A nanobody against a Helicobacteraceae pyrophosphokinase

The starting design is a 126-residue nanobody that rests all three CDR loops on 2-amino-4-hydroxy-6-hydroxymethyldihydropteridine pyrophosphokinase, a folate pathway enzyme, from Helicobacteraceae. All structures and outcomes here are model predictions, untested by experiment.

Target: MIIAPLGENRALCYDKFFPSPFRPSSKRYEVVIGVGGNLGEVPRSLQGLFRALQKAKRVDIISTSPLYYNPAFGYTEQAPFYNATMRLGWSGGYGEFFAYTSYLERRFGRPRKRAFKNAPRSLDIDILFFDGMKIKTPSLTIPHPCWAERDFVLIPLMLDS

Starting design: EVQLLESGGGLVQAGDSLRLSCAASGRSISLYAMGWFRQAPGKEREFVAAISGLGGTTYYADSVKGRFTISRDNAKNTVYLQMNSLKPEDTAIYYCAAHHRLVLVSPETMGGAHYWGQGTQVTVSS

Co-folded model of the target and the binder:
Amino acid sequence: MIIAPLGENRALCYDKFFPSPFRPSSKRYEVVIGVGGNLGEVPRSLQGLFRALQKAKRVDIISTSPLYYNPAFGYTEQAPFYNATMRLGWSGGYGEFFAYTSYLERRFGRPRKRAFKNAPRSLDIDILFFDGMKIKTPSLTIPHPCWAERDFVLIPLMLDS
Amino acid sequence: EVQLLESGGGLVQAGDSLRLSCAASGRSISLYAMGWFRQAPGKEREFVAAISGLGGTTYYADSVKGRFTISRDNAKNTVYLQMNSLKPEDTAIYYCAAHHRLVLVSPETMGGAHYWGQGTQVTVSS
């Protein structure tokens, strides 16, 4: 992993999958997710997520940003985060995608052993955009209401290739 | 796959205005940076204007600032170039481009766009 310091406890980190180069998709929808975590080996968890998405029939990976290493937002006593964005092709609807990302959070955010079951999640997935749609349900707001206000979202978005 | 179709070109007199349209199909352009380029006879293709997919930031070549305005209507999946106070040196084929980049931080990035229209001719008589 290549590390480029930015000062103020921030860095850009480059690995095998973050960033990944643009690849077009023929899937029905283009979606953008924010991914991140601050517990355990987060870059390894994000590589696992990337591989799972590569294998999913309903998903194309269009591009990913570098990893952004940063201080915890709003609660400075937490460990620093790794954050990235992923642009995906998706063949289902937005409700199915929300269910799928919730499943991925549980799969990659939970330890497999009992000692890990009590740990906080190591991975969060936020749906930032679902094509050009505006969606508001009790459980889902798209575009994500905070996408423009958070540096850990904006910086990866600006660097997503 | 994004398909782009320009329209609105033609022959006009110096000082006139034209509005170019770029209709996109195949996919929503709401997540794409969009731009206009032009190529005059015997010259290299040059950047004219761009608009970011997110945030709506616009960029203009110095030669067109204050005269040209780029805009987009994501509901109609269309990008526009309003060209005012046209000059003979504005004569060119105008191309629409779509770049997958969500945030456009430099207009030079638009030169690497993956999707291009066929172009529309603008001719400005003196």

Numbering runs sequentially along each chain, with no antibody scheme. CDR1 meets the target's strand residues E30, R87 and F129 and neighbouring loops. CDR2 reaches the target's F129 and helical W147, while CDR3 spans its F22, V32, R87 and the stretch from M158 to S161. Each round makes one or more swaps in the working design, the best so far.

Round 1 tries L54S in CDR2, where leucine lies against the target's F129 and W147. The predicted interface is poorer than the working design's. Serine keeps W147 but loses F129, and is probably too small and polar to cover these aromatic rings.

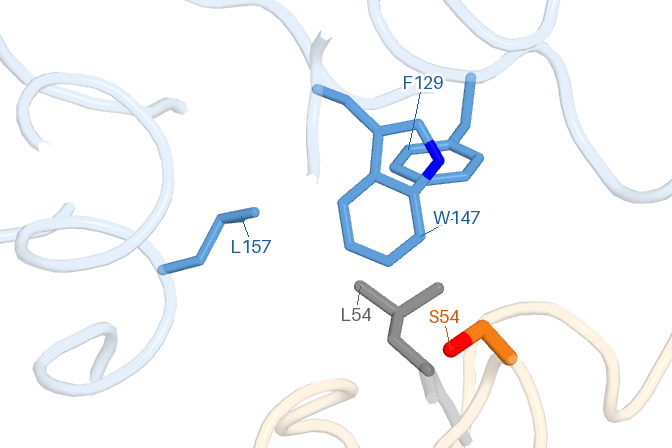
L54S beside the target's F129, W147 and L157, with the old side chain gray, the new one orange and target residues blue. Throughout, dashed lines are the polar contacts of just the one model drawn; a bond that most other predictions lack is treated as absent in the text.

Round 2 pairs R27L with Y32V in CDR1. Arginine forms a salt bridge with the target's E30 and hydrogen bonds to the backbone of its S25 and K27; tyrosine also hydrogen bonds to E30. The variant is predicted to bind less strongly. It has no reliable placement, plausibly because neither new side chain can donate a hydrogen bond, though their effects cannot be separated.

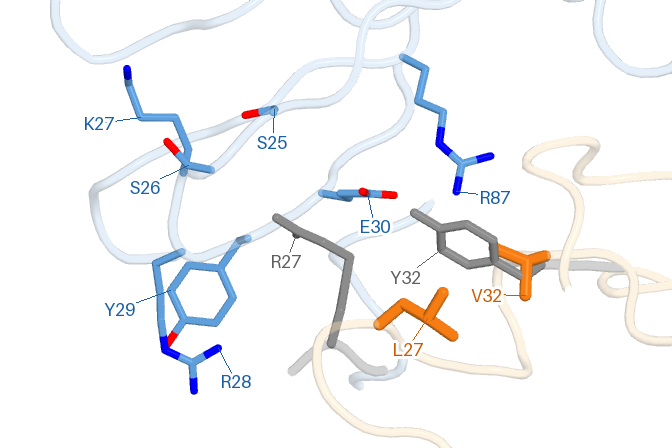
R27L and Y32V, overlaid on the earlier pose, near the target's S25, K27 and E30.

Round 3 makes H100D in CDR3. Histidine touches the target's F22 and S161 and hydrogen bonds to the S161 backbone, while its own backbone bonds to the target's R87. Predicted binding is greatly reduced. The model cannot settle on a pose. An acid might seem a good partner for R87, but shedding water from a carboxylate beside F22 may cost too much.

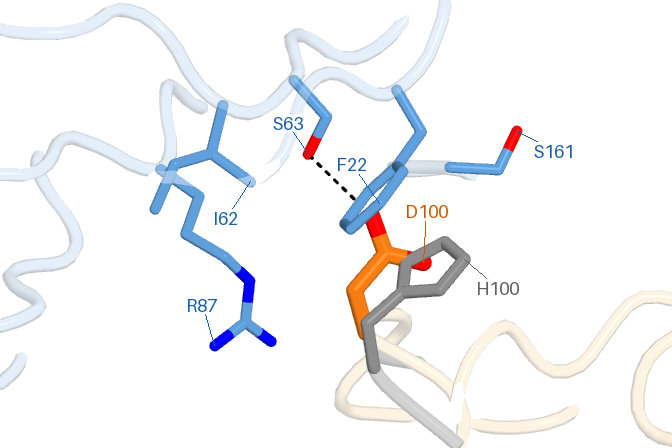
H100D with the target's F22, R87 and S161.

Round 4 tests G55F at a CDR2 glycine with no consistent target contact. The target is engaged about as well as before in the model. Phenylalanine reaches the target's W147, so there is room here, but an added contact need not bring a gain.

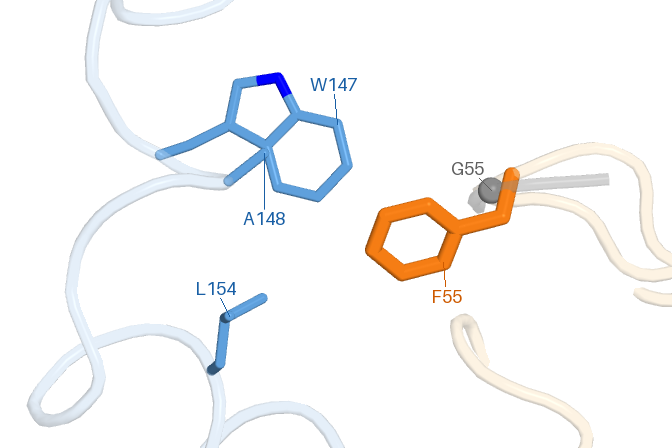
G55F near the target's W147, A148 and L154.

Round 5 combines S30R, L31V and Y115V. Serine hydrogen bonds to the target's G132 backbone. Leucine sits against the target's E30, F129 and D131, its backbone bonded to R87, and the CDR3 tyrosine grazes the target's F22 and P24. Computed affinity falls sharply. No dependable pose emerges; shortening L31 may leave a gap, but any of the swaps could contribute.

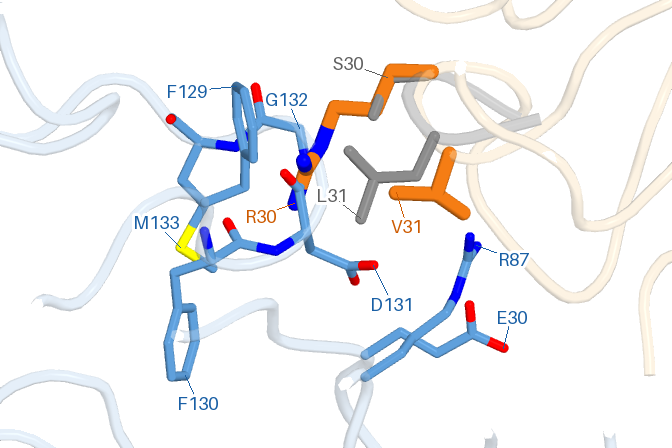
L31V and S30R, overlaid on the earlier pose, near the target's E30, F129 and G132.

Round 6 brings S28D and V103A. The CDR1 serine brushes the target's G132, and the CDR3 valine rests on its M158. The binder is predicted to hold about as tightly, and the working design stays. Aspartate touches the target's like-charged D131, alanine still reaches M158, and the binder's R101 loses its bond to the M158 backbone. These changes seem minor, or offset one another.

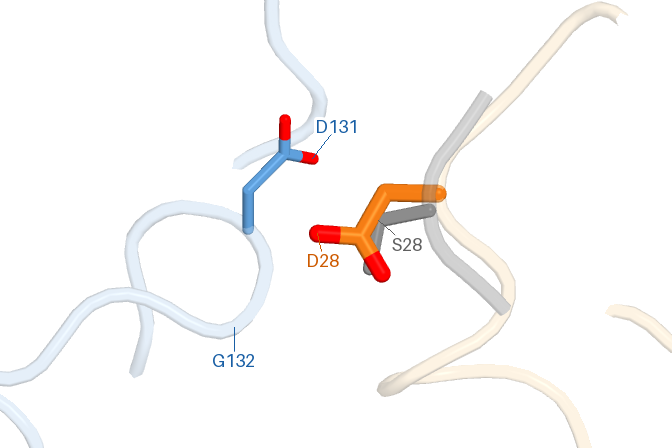
S28D beside the target's D131 and G132.

Round 7 joins R27K, L31W and G55P, changing the arginine paired with the target's E30, the leucine against its F129 and the free CDR2 glycine. The predicted interface is far poorer. With no trustworthy pose, causes are guesses: lysine offers fewer hydrogen bonds, tryptophan may crowd its site, and proline constrains the loop.

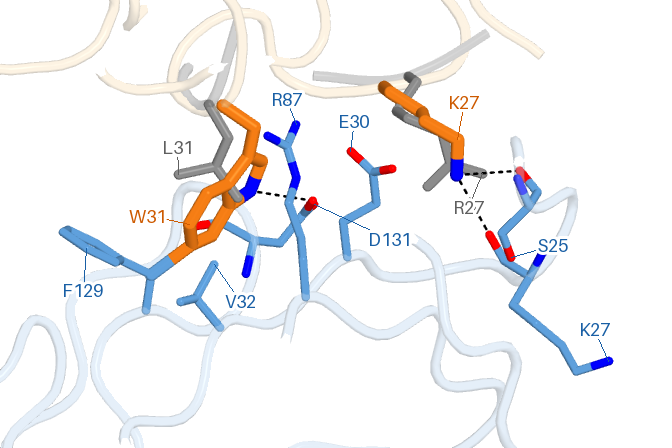
L31W and R27K near the target's E30, R87 and F129.

Round 8 applies L31H, R101L and Y115F. Besides the leucine on the target's F129 and the tyrosine near its F22, this replaces a CDR3 arginine that hydrogen bonds to the backbone of the target's M158 and D160. The variant is expected to bind much less strongly. Its placement is uncertain. Making position 31 polar and removing the donor at 101 are both possible causes.

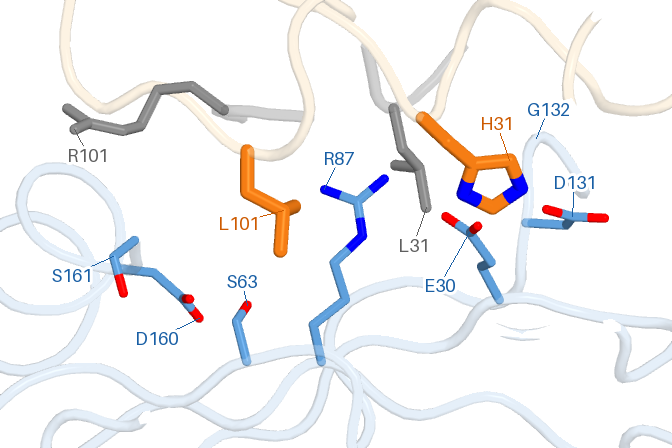
L31H and R101L, overlaid on the earlier pose, near the target's E30, R87 and D160.

Round 9 tries H100E at the histidine between the target's F22 and S161. Modelled binding is greatly reduced. Again there is no convincing pose. Since acids of both lengths fare alike, negative charge is a likelier problem than reach.

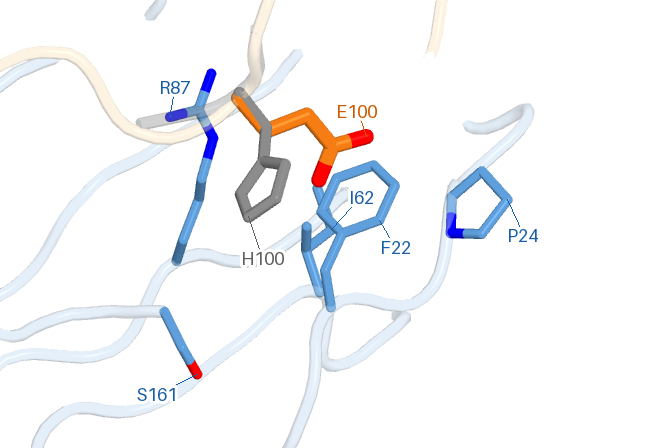
H100E, overlaid on the earlier pose, with the target's F22, R87 and S161.

Round 10 makes L31S alone, replacing the leucine against the target's E30, F129 and D131. The target is predicted to be engaged less well. The binder finds no firm placement. Serine could still offer its backbone to the target's R87, so leucine's nonpolar bulk probably matters.

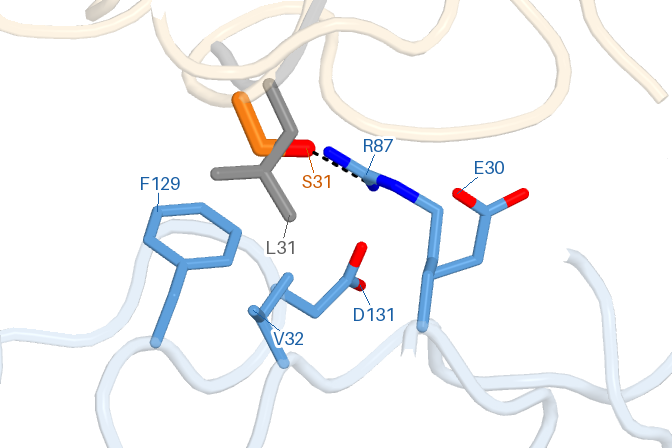
L31S with the target's E30, R87, F129 and D131.

Round 11 isolates Y115F, where tyrosine only skims the target's F22 and P24. Computed affinity is roughly preserved, and the swap is not kept. Phenylalanine makes no lasting contact. The hydroxyl appears dispensable, which points to the other swaps as the trouble in round 8.

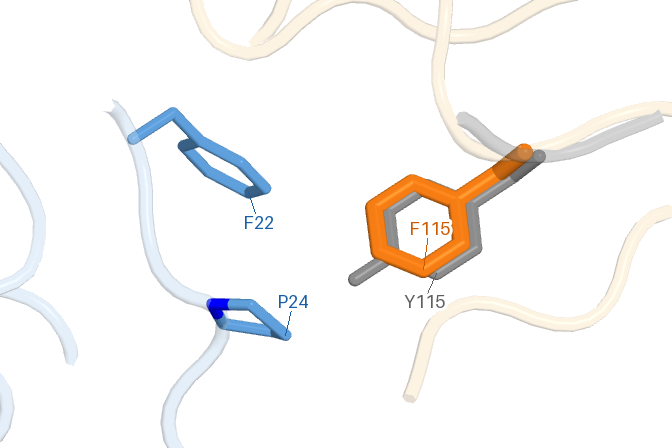
Y115F near the target's F22 and P24.

Round 12 combines G55L, H100S and R101Y. Glycine has no regular partner, histidine contacts the target's F22, R87 and S161, and arginine bonds to the backbone of its M158 and D160. The binder is predicted to hold more tightly, and this becomes the working design.

Leucine reaches the target's W147. Serine keeps the hydrogen bonds at position 100 and fits against F22 and R87, while tyrosine trades arginine's bonds for contact with S161. The binder's Y115 also settles onto the target's F22. CDR3 may be seated better, but no single swap can take the credit.

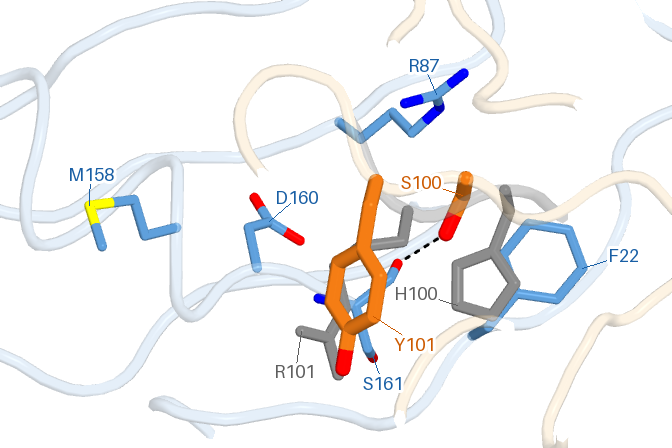
H100S and R101Y among the target's F22, R87, M158 and S161.

Round 13 pairs L54F with Y101H. Leucine lies on the target's F129 and W147, and tyrosine on its S161. The predicted interface improves, and both swaps carry forward. Phenylalanine keeps both aromatic partners and histidine restores a hydrogen bond to the target's M158 backbone, though the binder's L102 leaves the target's V32. A broader ring or the recovered bond could explain the gain.

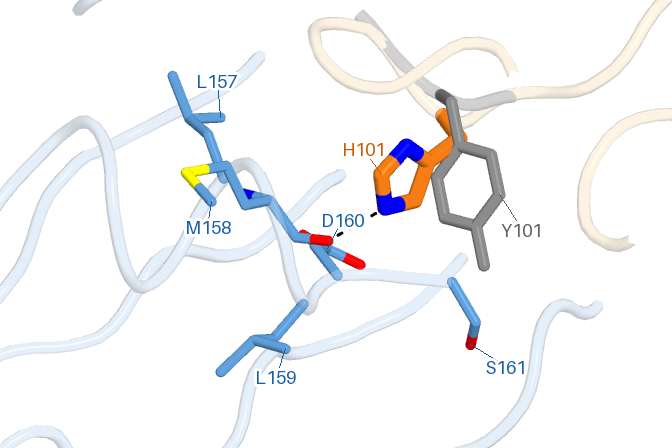
Y101H beside the target's M158, D160 and S161.

Round 14 tests R27S, replacing the arginine that ties together the target's S25, K27 and E30. The variant is predicted to bind less strongly. Serine still hydrogen bonds to E30, and the binder's E1 and S28 gain bonds to the target's S25 and D131, respectively. These apparently cannot replace arginine's salt bridge and long reach.

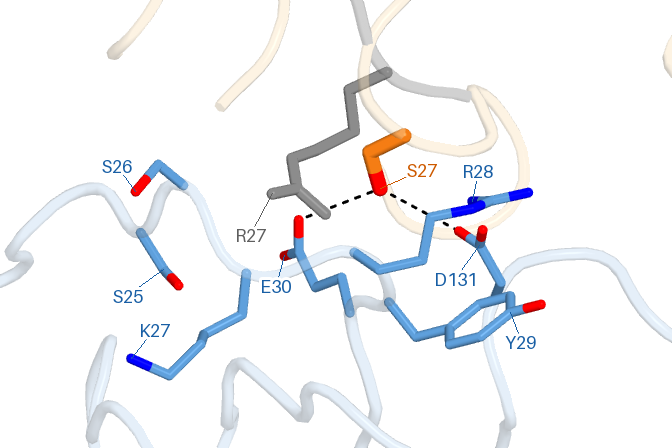
R27S near the target's S25, K27 and E30.

Round 15 makes F54S, where the ring rests on the target's F129 and W147. Expected binding is greatly reduced. Serine still touches both but presumably buries much less nonpolar surface, echoing round 1.

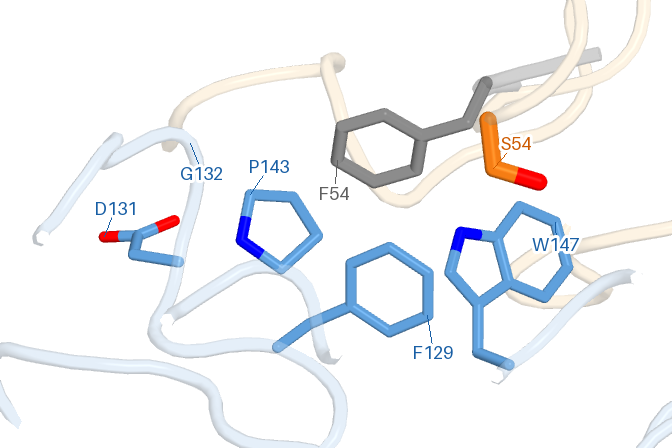
F54S with the target's F129, P143 and W147.

Round 16 tries L104I at a CDR3 leucine against the target's M158. The modelled target is engaged about equally well, so leucine stays. Isoleucine keeps the contact, suggesting that either branching pattern suits the flexible methionine.

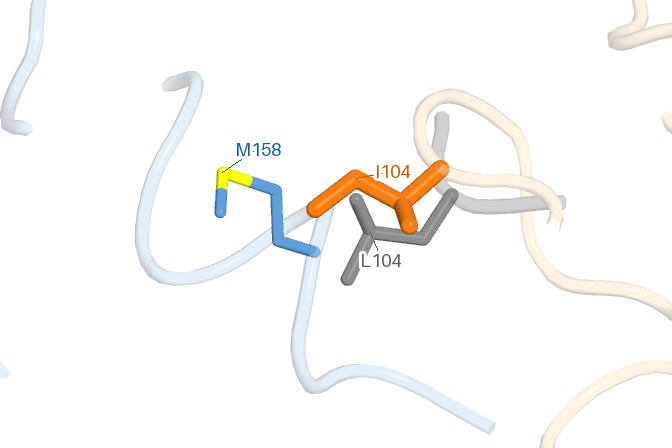
L104I beside the target's M158.

Round 17 makes H101N, where histidine hydrogen bonds to the target's M158 backbone. Predicted affinity climbs sharply, giving a new working design. Asparagine keeps that bond and also nestles against M158. The binder's L102 regains the target's V32, while its S100 loses the bond to the target's S161. The compact amide probably lets the loop fit more closely.

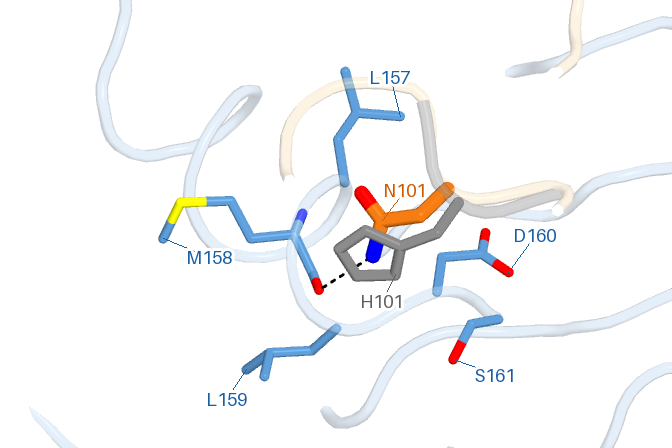
H101N beside the target's L157, M158 and D160.

Round 18 tests S100N, where serine touches the target's F22 and R87 and bonds to R87 through its backbone. The binder is predicted to hold less tightly. Asparagine keeps these contacts and adds a hydrogen bond to the target's S63. The binder's N101 gains a bond to the target's D160 backbone, and its L102 shifts from the target's V32 to W147. That shift may outweigh the new bonds, although round 13 improved despite losing V32.

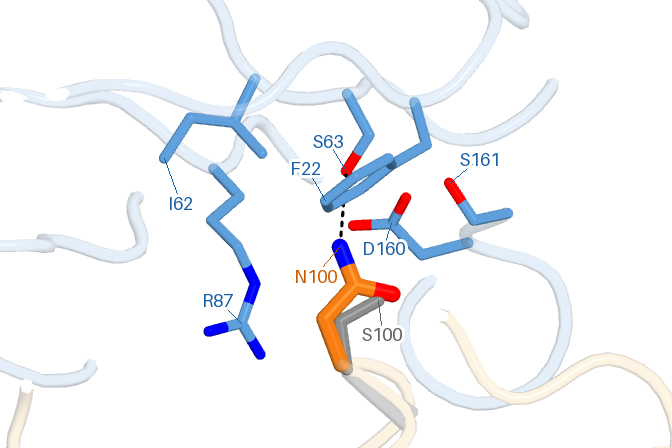
S100N with the target's F22, S63 and R87.

The best design overall comes from round 17. It differs from the start by L54F, G55L, H100S and R101N, has a confidently modelled interface, and is predicted to bind far better.

Final design: EVQLLESGGGLVQAGDSLRLSCAASGRSISLYAMGWFRQAPGKEREFVAAISGFLGTTYYADSVKGRFTISRDNAKNTVYLQMNSLKPEDTAIYYCAAHSNLVLVSPETMGGAHYWGQGTQVTVSS

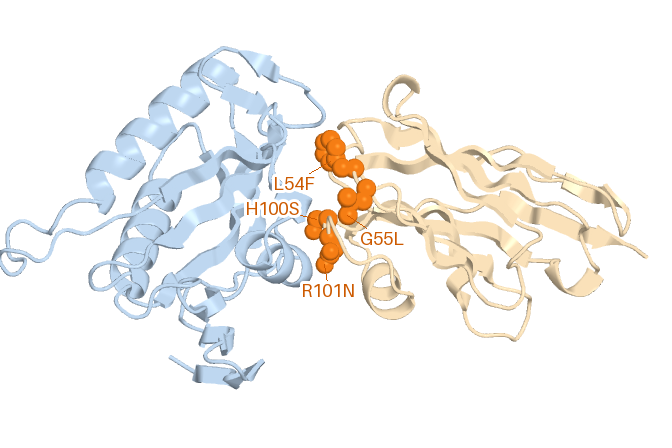
The final complex, target pale blue and binder pale orange, with side chains that differ from the start as orange spheres.

Against this target, the predictions favor keeping CDR1's arginine at 27 for the target's E30 and nearby backbone, and its leucine at 31 against the target's F129. The binder's Y32 also bonds to E30, though it is never changed alone. In CDR2, position 54 needs a large hydrophobic side chain to cover the target's F129 and W147; the final phenylalanine reaches P143 too. Position 55 accepts bulk, without a demonstrated benefit of its own.

In CDR3, the predictions favor a small neutral residue at 100 beside the target's F22 and R87, and a compact hydrogen bond donor at 101 for its M158 backbone, where asparagine gives the largest gain from a single swap. Nonpolar residues at 102 to 104 cover the target's V32 and M158, and modest changes seem tolerated at 103, 104 and 115. The swaps to avoid are acids at 100, serine at 27, 31 or 54, and asparagine in place of S100, whose extra hydrogen bonds come with weaker predicted binding.